# Shaping a minibinder for a RinA-family phage regulator

The starting design is a 68-residue minibinder that lays its first helix against a mostly helical surface of its target, a RinA-family phage transcriptional regulator from Streptococcus. All structures and outcomes here are computed, and none has been tested in the laboratory.

Target sequence: MLSKANIVLLDSILSNYRHIPGRIARRKLEIETEHAPTDINRQVTKTNQINRRTEWLVTQFSSDIRIKSLENQQKAVENTLGTLDDDLKDLFYLHWVRGLSEDEIADLQGISKKNLNKKIVRILEIFAFEMGITS

Starting binder: MSEKERRIIRALAKLAARLGFMAWEAEEFSKDTDDPEEIRKFMEKLMKKIRKIYKKFLKAAEEAEEEQ

Co-folded model of the target and the binder:
């Protein structure tokens, strides 16, 4: 059973899923500019410094906690979608991708708000499991 | 609004949701691949799903007309 705090967190992640690639890119840029090559310029070596910097950046990206968290979120969403049947996939699209409220979806699809809420909670439960919040 | 009209509108809404998810899925797929063979296989699967949805919609429309 999901806590209210976990429901709010998971709902926020799904609602902002489309922005995760941009957040990863911004974090990578922060890492690149934080370690600008100013210190490298004092020991000028051309091609070999470029290769070592690229290799070092890949290591920093793969170990960065914020990037790891964002990539885990992306993977959890992908795994969740792979588990959903067609009706739940449609609901995922309407609610988190299109941003329609539960009231709007219930009205348009002709289903009770109680049954709709159960389906939304079901999707969130699957996502919580994929995120490693529940066992 | 009549009950028949309400059923038709809901059938269209369900069709729109199914097609909307499929379009979004195709957009996400296009970000991750540029292999022509994988694209062809994905499109073949997509077309099969579209034919199924179209058949379901036609059946629902026929049933709504028969209830007049």
């Amino acid at each position: 059973m999901l806590s209210k705090a976990n429901i709010v967190l998971l709902d926020s992640i799904l609602s902002n899923y489309r922005h995760i690639p941009g957040r990863i890119a911004r974090r990578k840029l922060e890492i690149e500019t934080e370690h600008a090559p100013t210190d490298i310029n004092r020991q000028v070596t051309k091609t070999n410094q470029i290769n070592r910097r690229t290799e070092w950046l890949v290591t920093q990206f793969s170990s960065d906690i914020r990037i790891k968290s964002l990539e885990n979120q992306q993977k959890a969403v992908e795994n969740t979608l792979g588990t959903l049947d067609d009706d739940l996939k449609d609901l995922f699209y309407l609610h988190w991708v299109r941003g329609l409220s539960e009231d709007e979806i219930a009205d348009l699809q002709g289903i009770s708000k109680k049954n709709l809420n159960k389906k939304i909670v079901r999707i969130l439960e699957i996502f919580a499991f994929e995120m490693g919040i529940t066992s | 609004m009549s009950e028949k009209e309400r059923r038709i509108i809901r059938a269209l809404a369900k069709l729109a949701a199914r097609l909307g998810f499929m379009a979004w899925e195709a957009e996400e797929f296009s970000k991750d691949t540029d292999d022509p063979e994988e694209i062809r296989k994905f499109m073949e699967k997509l077309m099969k799903k579209i034919r199924k949805i179209y058949k379901k919609f036609l059946k629902a429309a026929e049933e709504a007309e028969e209830e007049q």

Near one end of the helix, the binder's Arg10 rests on the target's Gln109 and Gly110, and its Ala13 meets Leu108. In the middle, binder Ala17 sits against target Asp90 and Leu94, while binder Arg18 forms salt bridges with Asp86, Asp87 and Asp90. Further along, binder Phe21 lies on the target's Lys89 and Tyr93, and binder Trp24 nestles among the target's Tyr17, Leu81, Phe92, Tyr93 and Val97.

Each candidate is an edited copy of the parent, the best design so far, and is compared with it. Edits always refer to the binder. Both chains have an Arg18, so that name needs particular care.

## Along the first helix

What do Arg18Tyr and Phe21Trp together do to target engagement?

Prediction: Probably much weaker engagement. The model finds no reliable placement for this candidate. The binder gives up a positive charge facing the target's aspartates and also takes on a larger ring beside target Lys89 and Tyr93. Either could be responsible, and the starting design remains the parent.

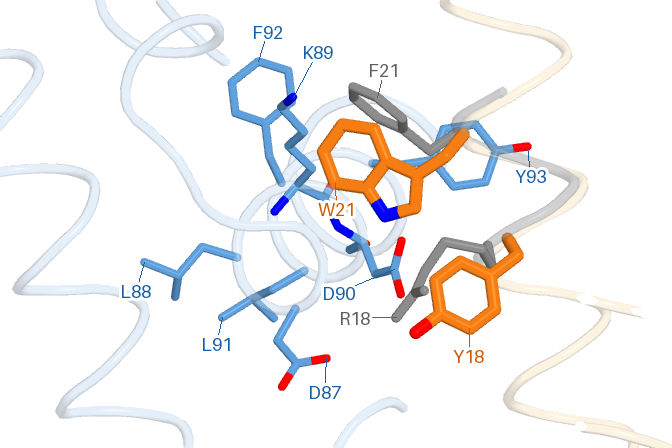
Arg18Tyr and Phe21Trp are overlaid on the parent's pose near target Asp87, Lys89, Asp90 and Tyr93, with old side chains in gray, new ones in orange and target residues in blue. Each close-up shows one of several predicted models, with close polar atoms joined by dashes; the description keeps to bonds found in a majority of the models.

How would you sum up the effect of Ala13Met on binding?

Prediction: Greatly reduced binding. Alanine meets the target's Leu108 with just a methyl group, and with methionine there the pose becomes uncertain. A hydrophobic side chain should suit a leucine neighbour, so the likelier problem is lack of room.

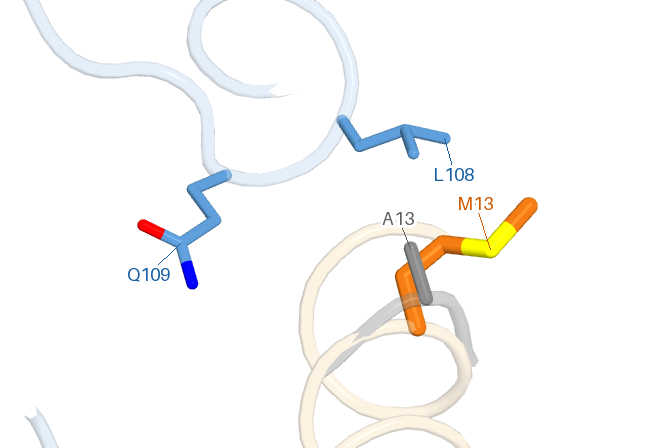
Ala13Met is shown beside target Leu108 and Gln109.

Is complex formation favoured or disfavoured by Arg18Tyr alone?

Prediction: Strongly disfavoured. No dependable pose emerges, even with Phe21 left in place. Tyrosine is neutral and cannot reproduce the arginine's salt bridges to target Asp86, Asp87 and Asp90, which suggests that this acidic patch needs a positive partner.

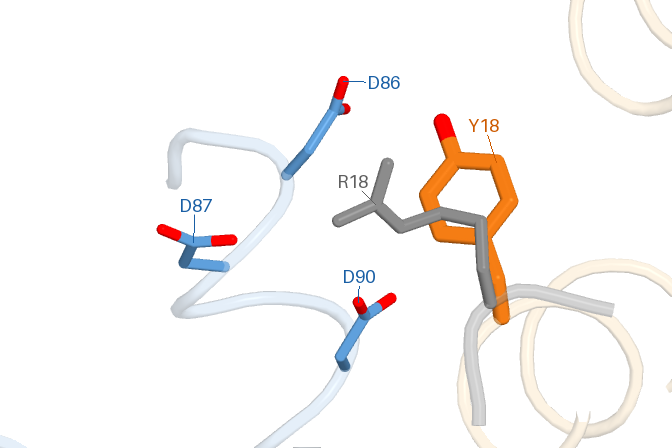
Arg18Tyr is overlaid on the parent's pose beside target Asp86, Asp87 and Asp90.

Does Ala17Ile improve recognition of the target?

Prediction: No, recognition worsens. Isoleucine touches the same target residues as alanine, Asp90 and Leu94. Meanwhile, binder Arg10 loses contact with Gly110, and binder Arg18 loses its salt bridge to Asp86. The branched side chain may nudge the helix out of place without finding any new partner.

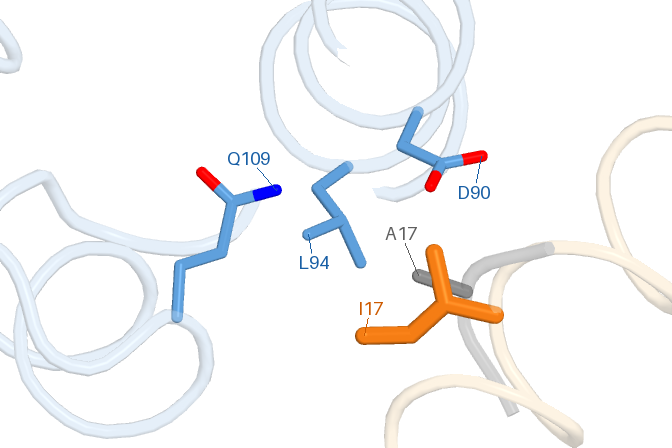
Ala17Ile is shown with target Asp90, Leu94 and Gln109.

With Arg10Asn and Ala13Lys, would the binder hold the target more firmly?

Prediction: No, far less firmly. The model cannot settle on a pose. Asparagine may be too short to cover target Gln109 and Gly110 as arginine does, while lysine brings length and charge up against Leu108. Crowding at position 13 would agree with the methionine result, though the two edits cannot be separated here.

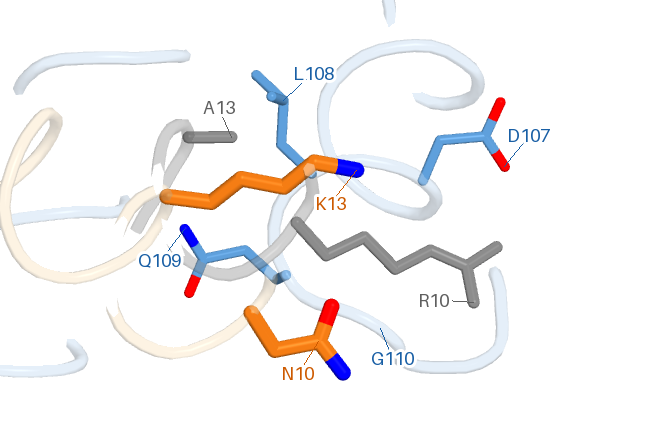
Arg10Asn and Ala13Lys are shown near target Leu108, Gln109 and Gly110.

## Around the target's Tyr93

True or false: Phe21Trp on its own would outperform the parent in binding.

Prediction: False, it would fall far short. Phenylalanine fits against target Lys89 and Tyr93, whereas the tryptophan candidate has no trustworthy pose. The fused double ring may be too wide for this spot. Each half of the earlier Arg18Tyr and Phe21Trp pair is therefore damaging by itself in the model.

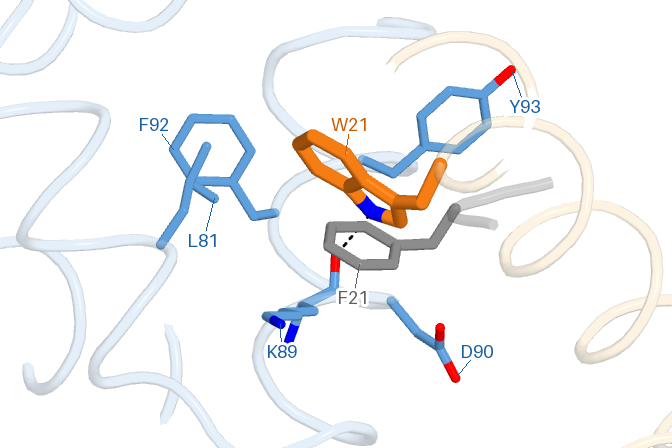
Phe21Trp is shown among target Leu81, Lys89, Phe92 and Tyr93.

What follows for target engagement from Arg10Asn with Phe21His?

Prediction: Probably much weaker engagement. The binder's position is again unresolved. Histidine offers target Lys89 and Tyr93 a smaller, more polar ring, and asparagine shortens the reach toward Gln109 and Gly110. Neither edit is tested alone, so the cause stays open.

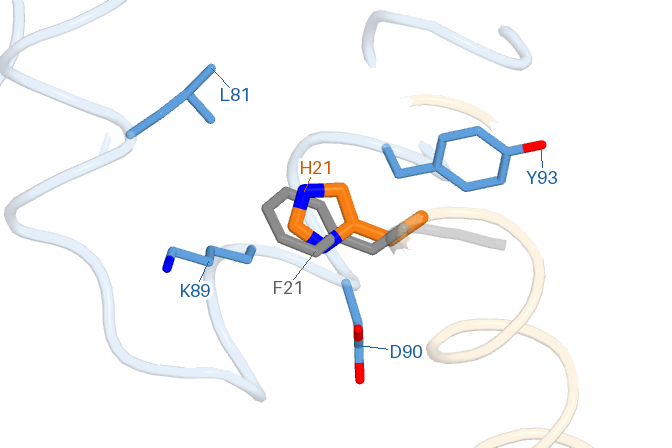
Phe21His is shown near target Leu81, Lys89, Asp90 and Tyr93.

What is the binding consequence of Arg10Ala with Ala17Tyr?

Prediction: Reduced binding. There is no secure pose from which to read new contacts. One edit removes most of the side chain that rests on target Gln109 and Gly110, and the other puts a large ring where a methyl group meets Asp90 and Leu94. Lost contact and crowding are both plausible.

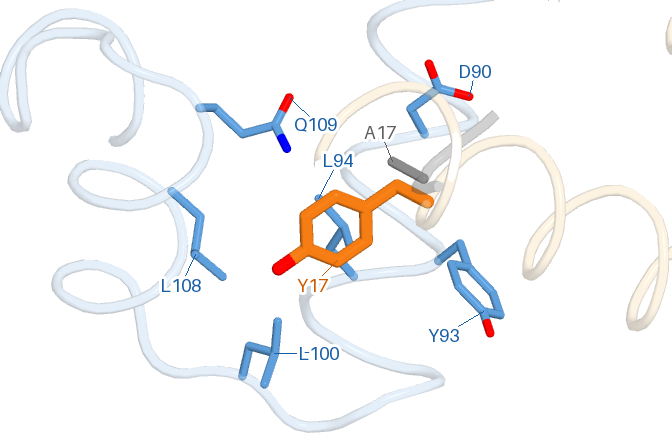
Ala17Tyr is overlaid on the parent's pose near target Asp90, Tyr93, Leu94 and Leu108.

Does Phe21Tyr favour or disfavour formation of the complex?

Prediction: It favours it, and this candidate becomes the parent. Tyrosine keeps the contacts with target Lys89 and Tyr93. It preserves the six-membered ring and adds a hydroxyl, which may suit the partly polar surroundings, although no new hydrogen bond is evident. Binder Asp32 also comes close to the like-charged target Glu78, hardly an obvious benefit, so the contacts do not fully explain the gain.

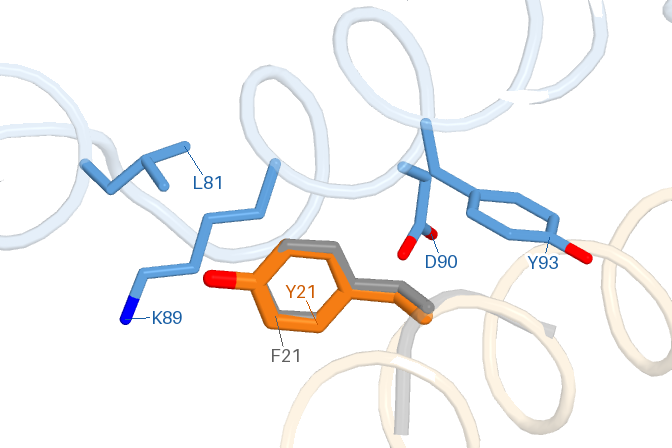
Phe21Tyr is shown near target Leu81, Lys89, Asp90 and Tyr93.

## The aspartate patch and its surroundings

Do Ala17Ile and Arg18Asn confer better recognition of the target?

Prediction: No, recognition worsens sharply. In the Tyr21 parent, binder Arg18 leans on target Asp86 and Asp90 and forms salt bridges with Asp87 and Asp90. This candidate cannot be placed with confidence. It combines an isoleucine that fared poorly in the starting design with a short, neutral replacement for the arginine, and both may contribute.

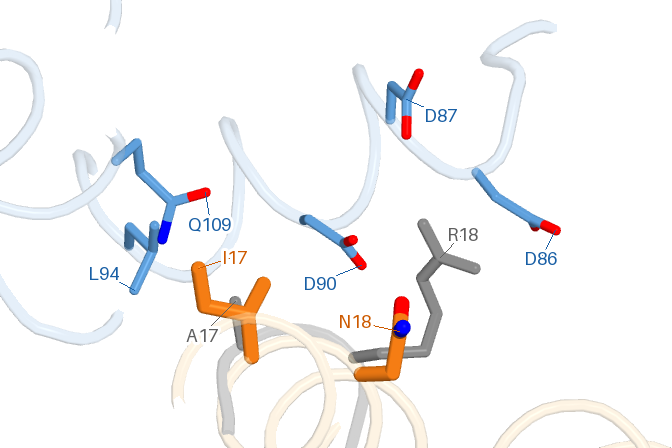
Ala17Ile and Arg18Asn are overlaid on the parent's pose near target Asp86, Asp87, Asp90 and Leu94.

Would Arg18Gln give the binder a firmer hold?

Prediction: No, a far looser one. Glutamine only grazes target Asp90, and the salt bridges from this position vanish. Binder Lys52 picks up a salt bridge to Asp86, and binder Asp32 is no longer close to Glu78, but these changes do not compensate. Polarity without charge seems insufficient at position 18.

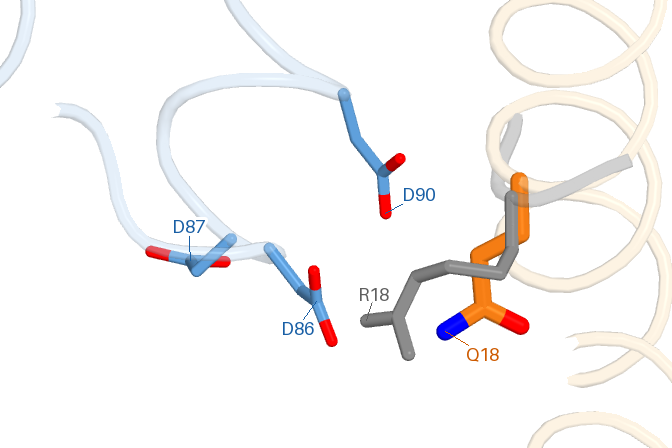
Arg18Gln is shown facing target Asp86, Asp87 and Asp90.

True or false: a candidate with Lys14Leu and Ala17Arg would bind better than the parent.

Prediction: False, it would bind much worse. No convincing pose is found. The parent's Lys14 only brushes target Gln109, so it has little direct contact to lose. Arginine at 17 might seem a match for target Asp90, but it must also fit beside Leu94 in the space an alanine occupies. Bulk is a reasonable suspect, though the leucine edit cannot be cleared.

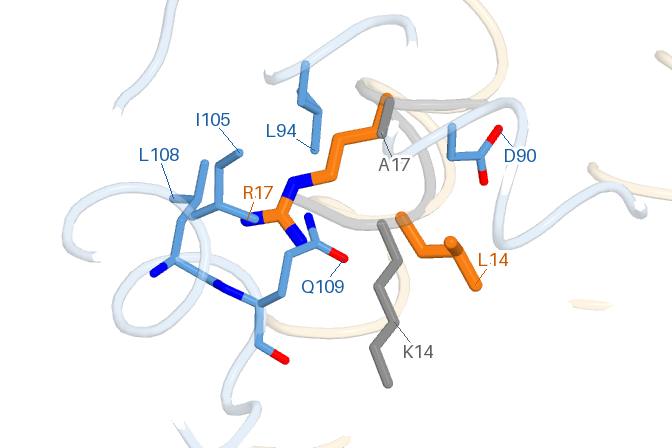
Lys14Leu and Ala17Arg are overlaid on the parent's pose near target Asp90, Leu94, Leu108 and Gln109.

What should Arg18Glu do to engagement of the target?

Prediction: Probably weaken it greatly. The edit reverses the charge facing target Asp86, Asp87 and Asp90, and the model loses any clear pose. Repulsion in place of attraction is the natural reading, and it agrees with the poor showing of the neutral replacements.

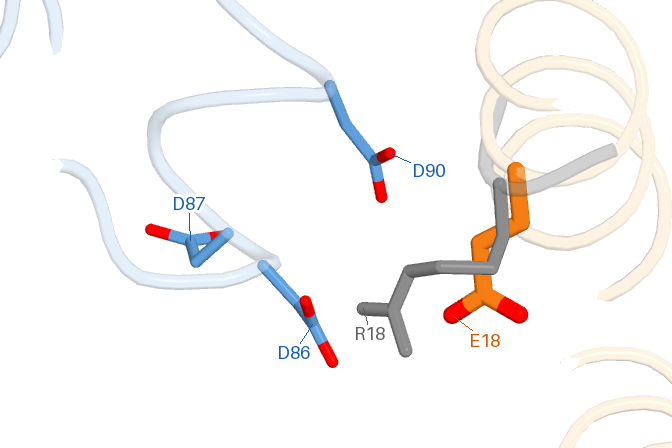
Arg18Glu is shown beside target Asp86, Asp87 and Asp90.

How does binding fare with Arg18Asn and Trp24Phe?

Prediction: Binding is greatly reduced. Asparagine makes a hydrogen bond to target Asp90 but cannot form the arginine's salt bridges. Phe24 keeps the tryptophan's partners, target Tyr17, Leu81, Phe92, Tyr93 and Val97, and also reaches the target's Arg18. With that hydrophobic contact preserved, the missing charge on the binder looks the likelier cause.

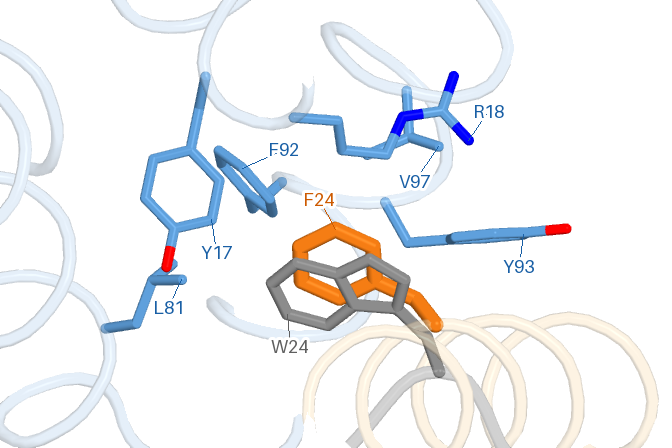
Trp24Phe is shown among target Tyr17, Arg18, Leu81, Phe92, Tyr93 and Val97.

Is the complex favoured or disfavoured by Ala17Met with Arg18Gln?

Prediction: Heavily disfavoured. The glutamine edit is already costly alone, and with methionine beside it the binder has no well-defined position. Nothing suggests that a longer side chain toward target Asp90 and Leu94 can make up for the lost salt bridges.

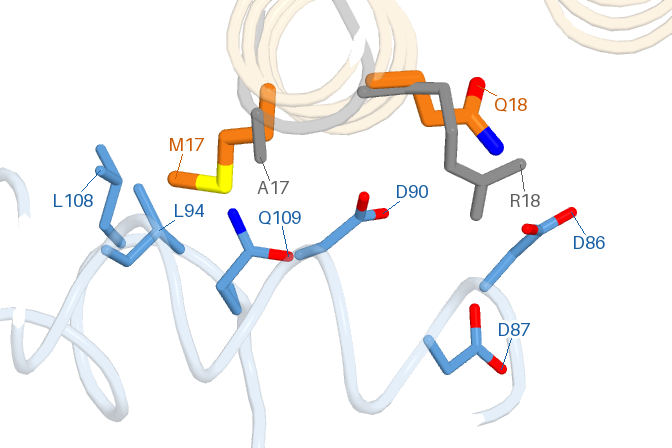
Ala17Met and Arg18Gln are overlaid on the parent's pose near target Asp86, Asp87, Asp90 and Leu94.

## Around the target's Tyr17

Do Trp24Phe and Glu28Met improve recognition of the target?

Prediction: Yes, recognition improves, and both edits pass into the new parent. Phe24 holds on to target Tyr17, Phe92, Tyr93 and Val97, though not Leu81 in this model. Where Glu28 hardly reaches Tyr17, Met28 lies against the target's Tyr17, Arg18 and Pro21. Its flexible, nonpolar chain plausibly suits those rings and the arginine's hydrocarbon stem.

Other contacts appear too. Binder Glu27 forms a salt bridge with the target's Arg18, binder Lys31 hydrogen bonds to that residue's backbone, and binder Lys14 settles against Gln109. The interface broadens, but the credit belongs to the pair, since neither edit is tested alone.

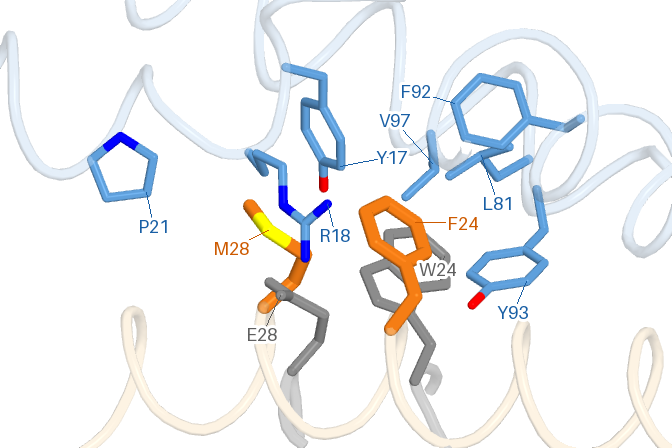
Trp24Phe and Glu28Met are shown with target Tyr17, Arg18, Pro21, Phe92, Tyr93 and Val97.

## Away from the contact face

Given Ile53Ala, would the binder hold on more firmly?

Prediction: Yes, more firmly, and this candidate takes over as parent. Position 53 lies in the second helix, and neither side chain makes lasting contact with the target. Binder Arg18 even loses its salt bridge to target Asp87, so the contacts do not account for the improvement. Alanine favours helices and might let the binder's two helices settle differently, but that is conjecture.

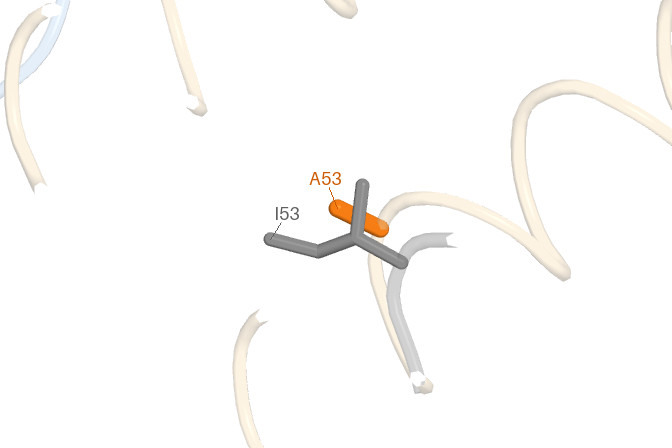
Ile53Ala is shown with no target residue close enough to draw.

True or false: Phe42Ile would beat the parent at binding the target.

Prediction: False, it would do worse, so Phe42 stays. This second-helix position has no stable contact with the target before or after the edit. Binder Phe24 gains a contact with the target's Arg18, but binder Lys31 loses both its hydrogen bond to that residue's backbone and its contact with Pro21. Replacing the ring may alter the binder's internal packing enough to shift this edge of the interface.

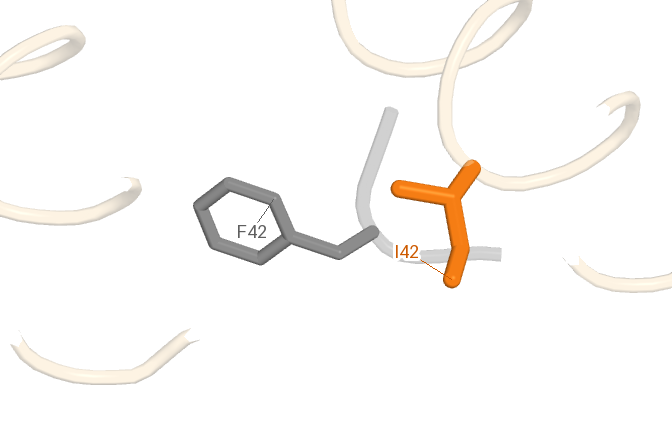
Phe42Ile is shown with no target residue near enough to appear.

What consequence does Ser2Thr have for target engagement?

Prediction: Probably little or no change, and the parent is kept. Both residues are small and carry a hydroxyl, and neither makes sustained contact with the target from this loop at the start of the binder.

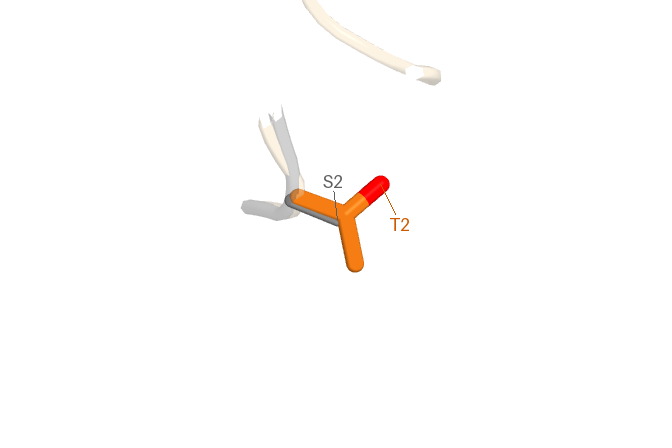
Ser2Thr is shown with no target residue in drawing range.

## The whole interface

The best design overall is the Ile53Ala candidate, which also carries Phe21Tyr, Trp24Phe and Glu28Met. It is predicted to bind far better than the starting design, and its interface is modelled with confidence.

Final binder: MSEKERRIIRALAKLAARLGYMAFEAEMFSKDTDDPEEIRKFMEKLMKKIRKAYKKFLKAAEEAEEEQ

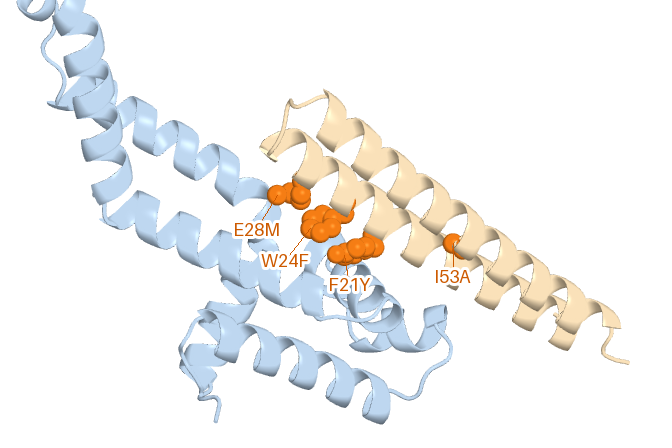
The final complex is shown with the target in pale blue, the binder in pale orange and the side chains that differ from the start as orange spheres.

What does this target want from a binder?

The predictions favour a helix with a positive charge facing the aspartate patch. Binder Arg18 fills that role, bridging to target Asp86 and Asp90 in the final model, and every neutral or acidic replacement tried is predicted to bind much worse. Nearby they favour small side chains, with alanine at 13 and at 17, the latter against target Asp90 and Leu94. Arginine at 10 covers Gln109 and Gly110, although its replacements are tested only alongside other edits.

Further along, the predictions favour aromatic rings of moderate size. Tyrosine does best at 21, on target Lys89 and Tyr93. Phenylalanine at 24, which in the final model touches target Tyr17, Leu81, Phe92, Tyr93 and Val97, does well in partnership with methionine at 28, on the target's Tyr17, Arg18 and Pro21. Binder Glu27 and Lys31 add polar links to that same target arginine. Binder Asp32 remains close to the like-charged Glu78, with an untested effect.

Behind the interface, the predictions favour alanine at 53 and phenylalanine at 42, for reasons that are less clear. They argue against losing the positive charge at 18, adding bulk at 13 or 17, and placing tryptophan at 21.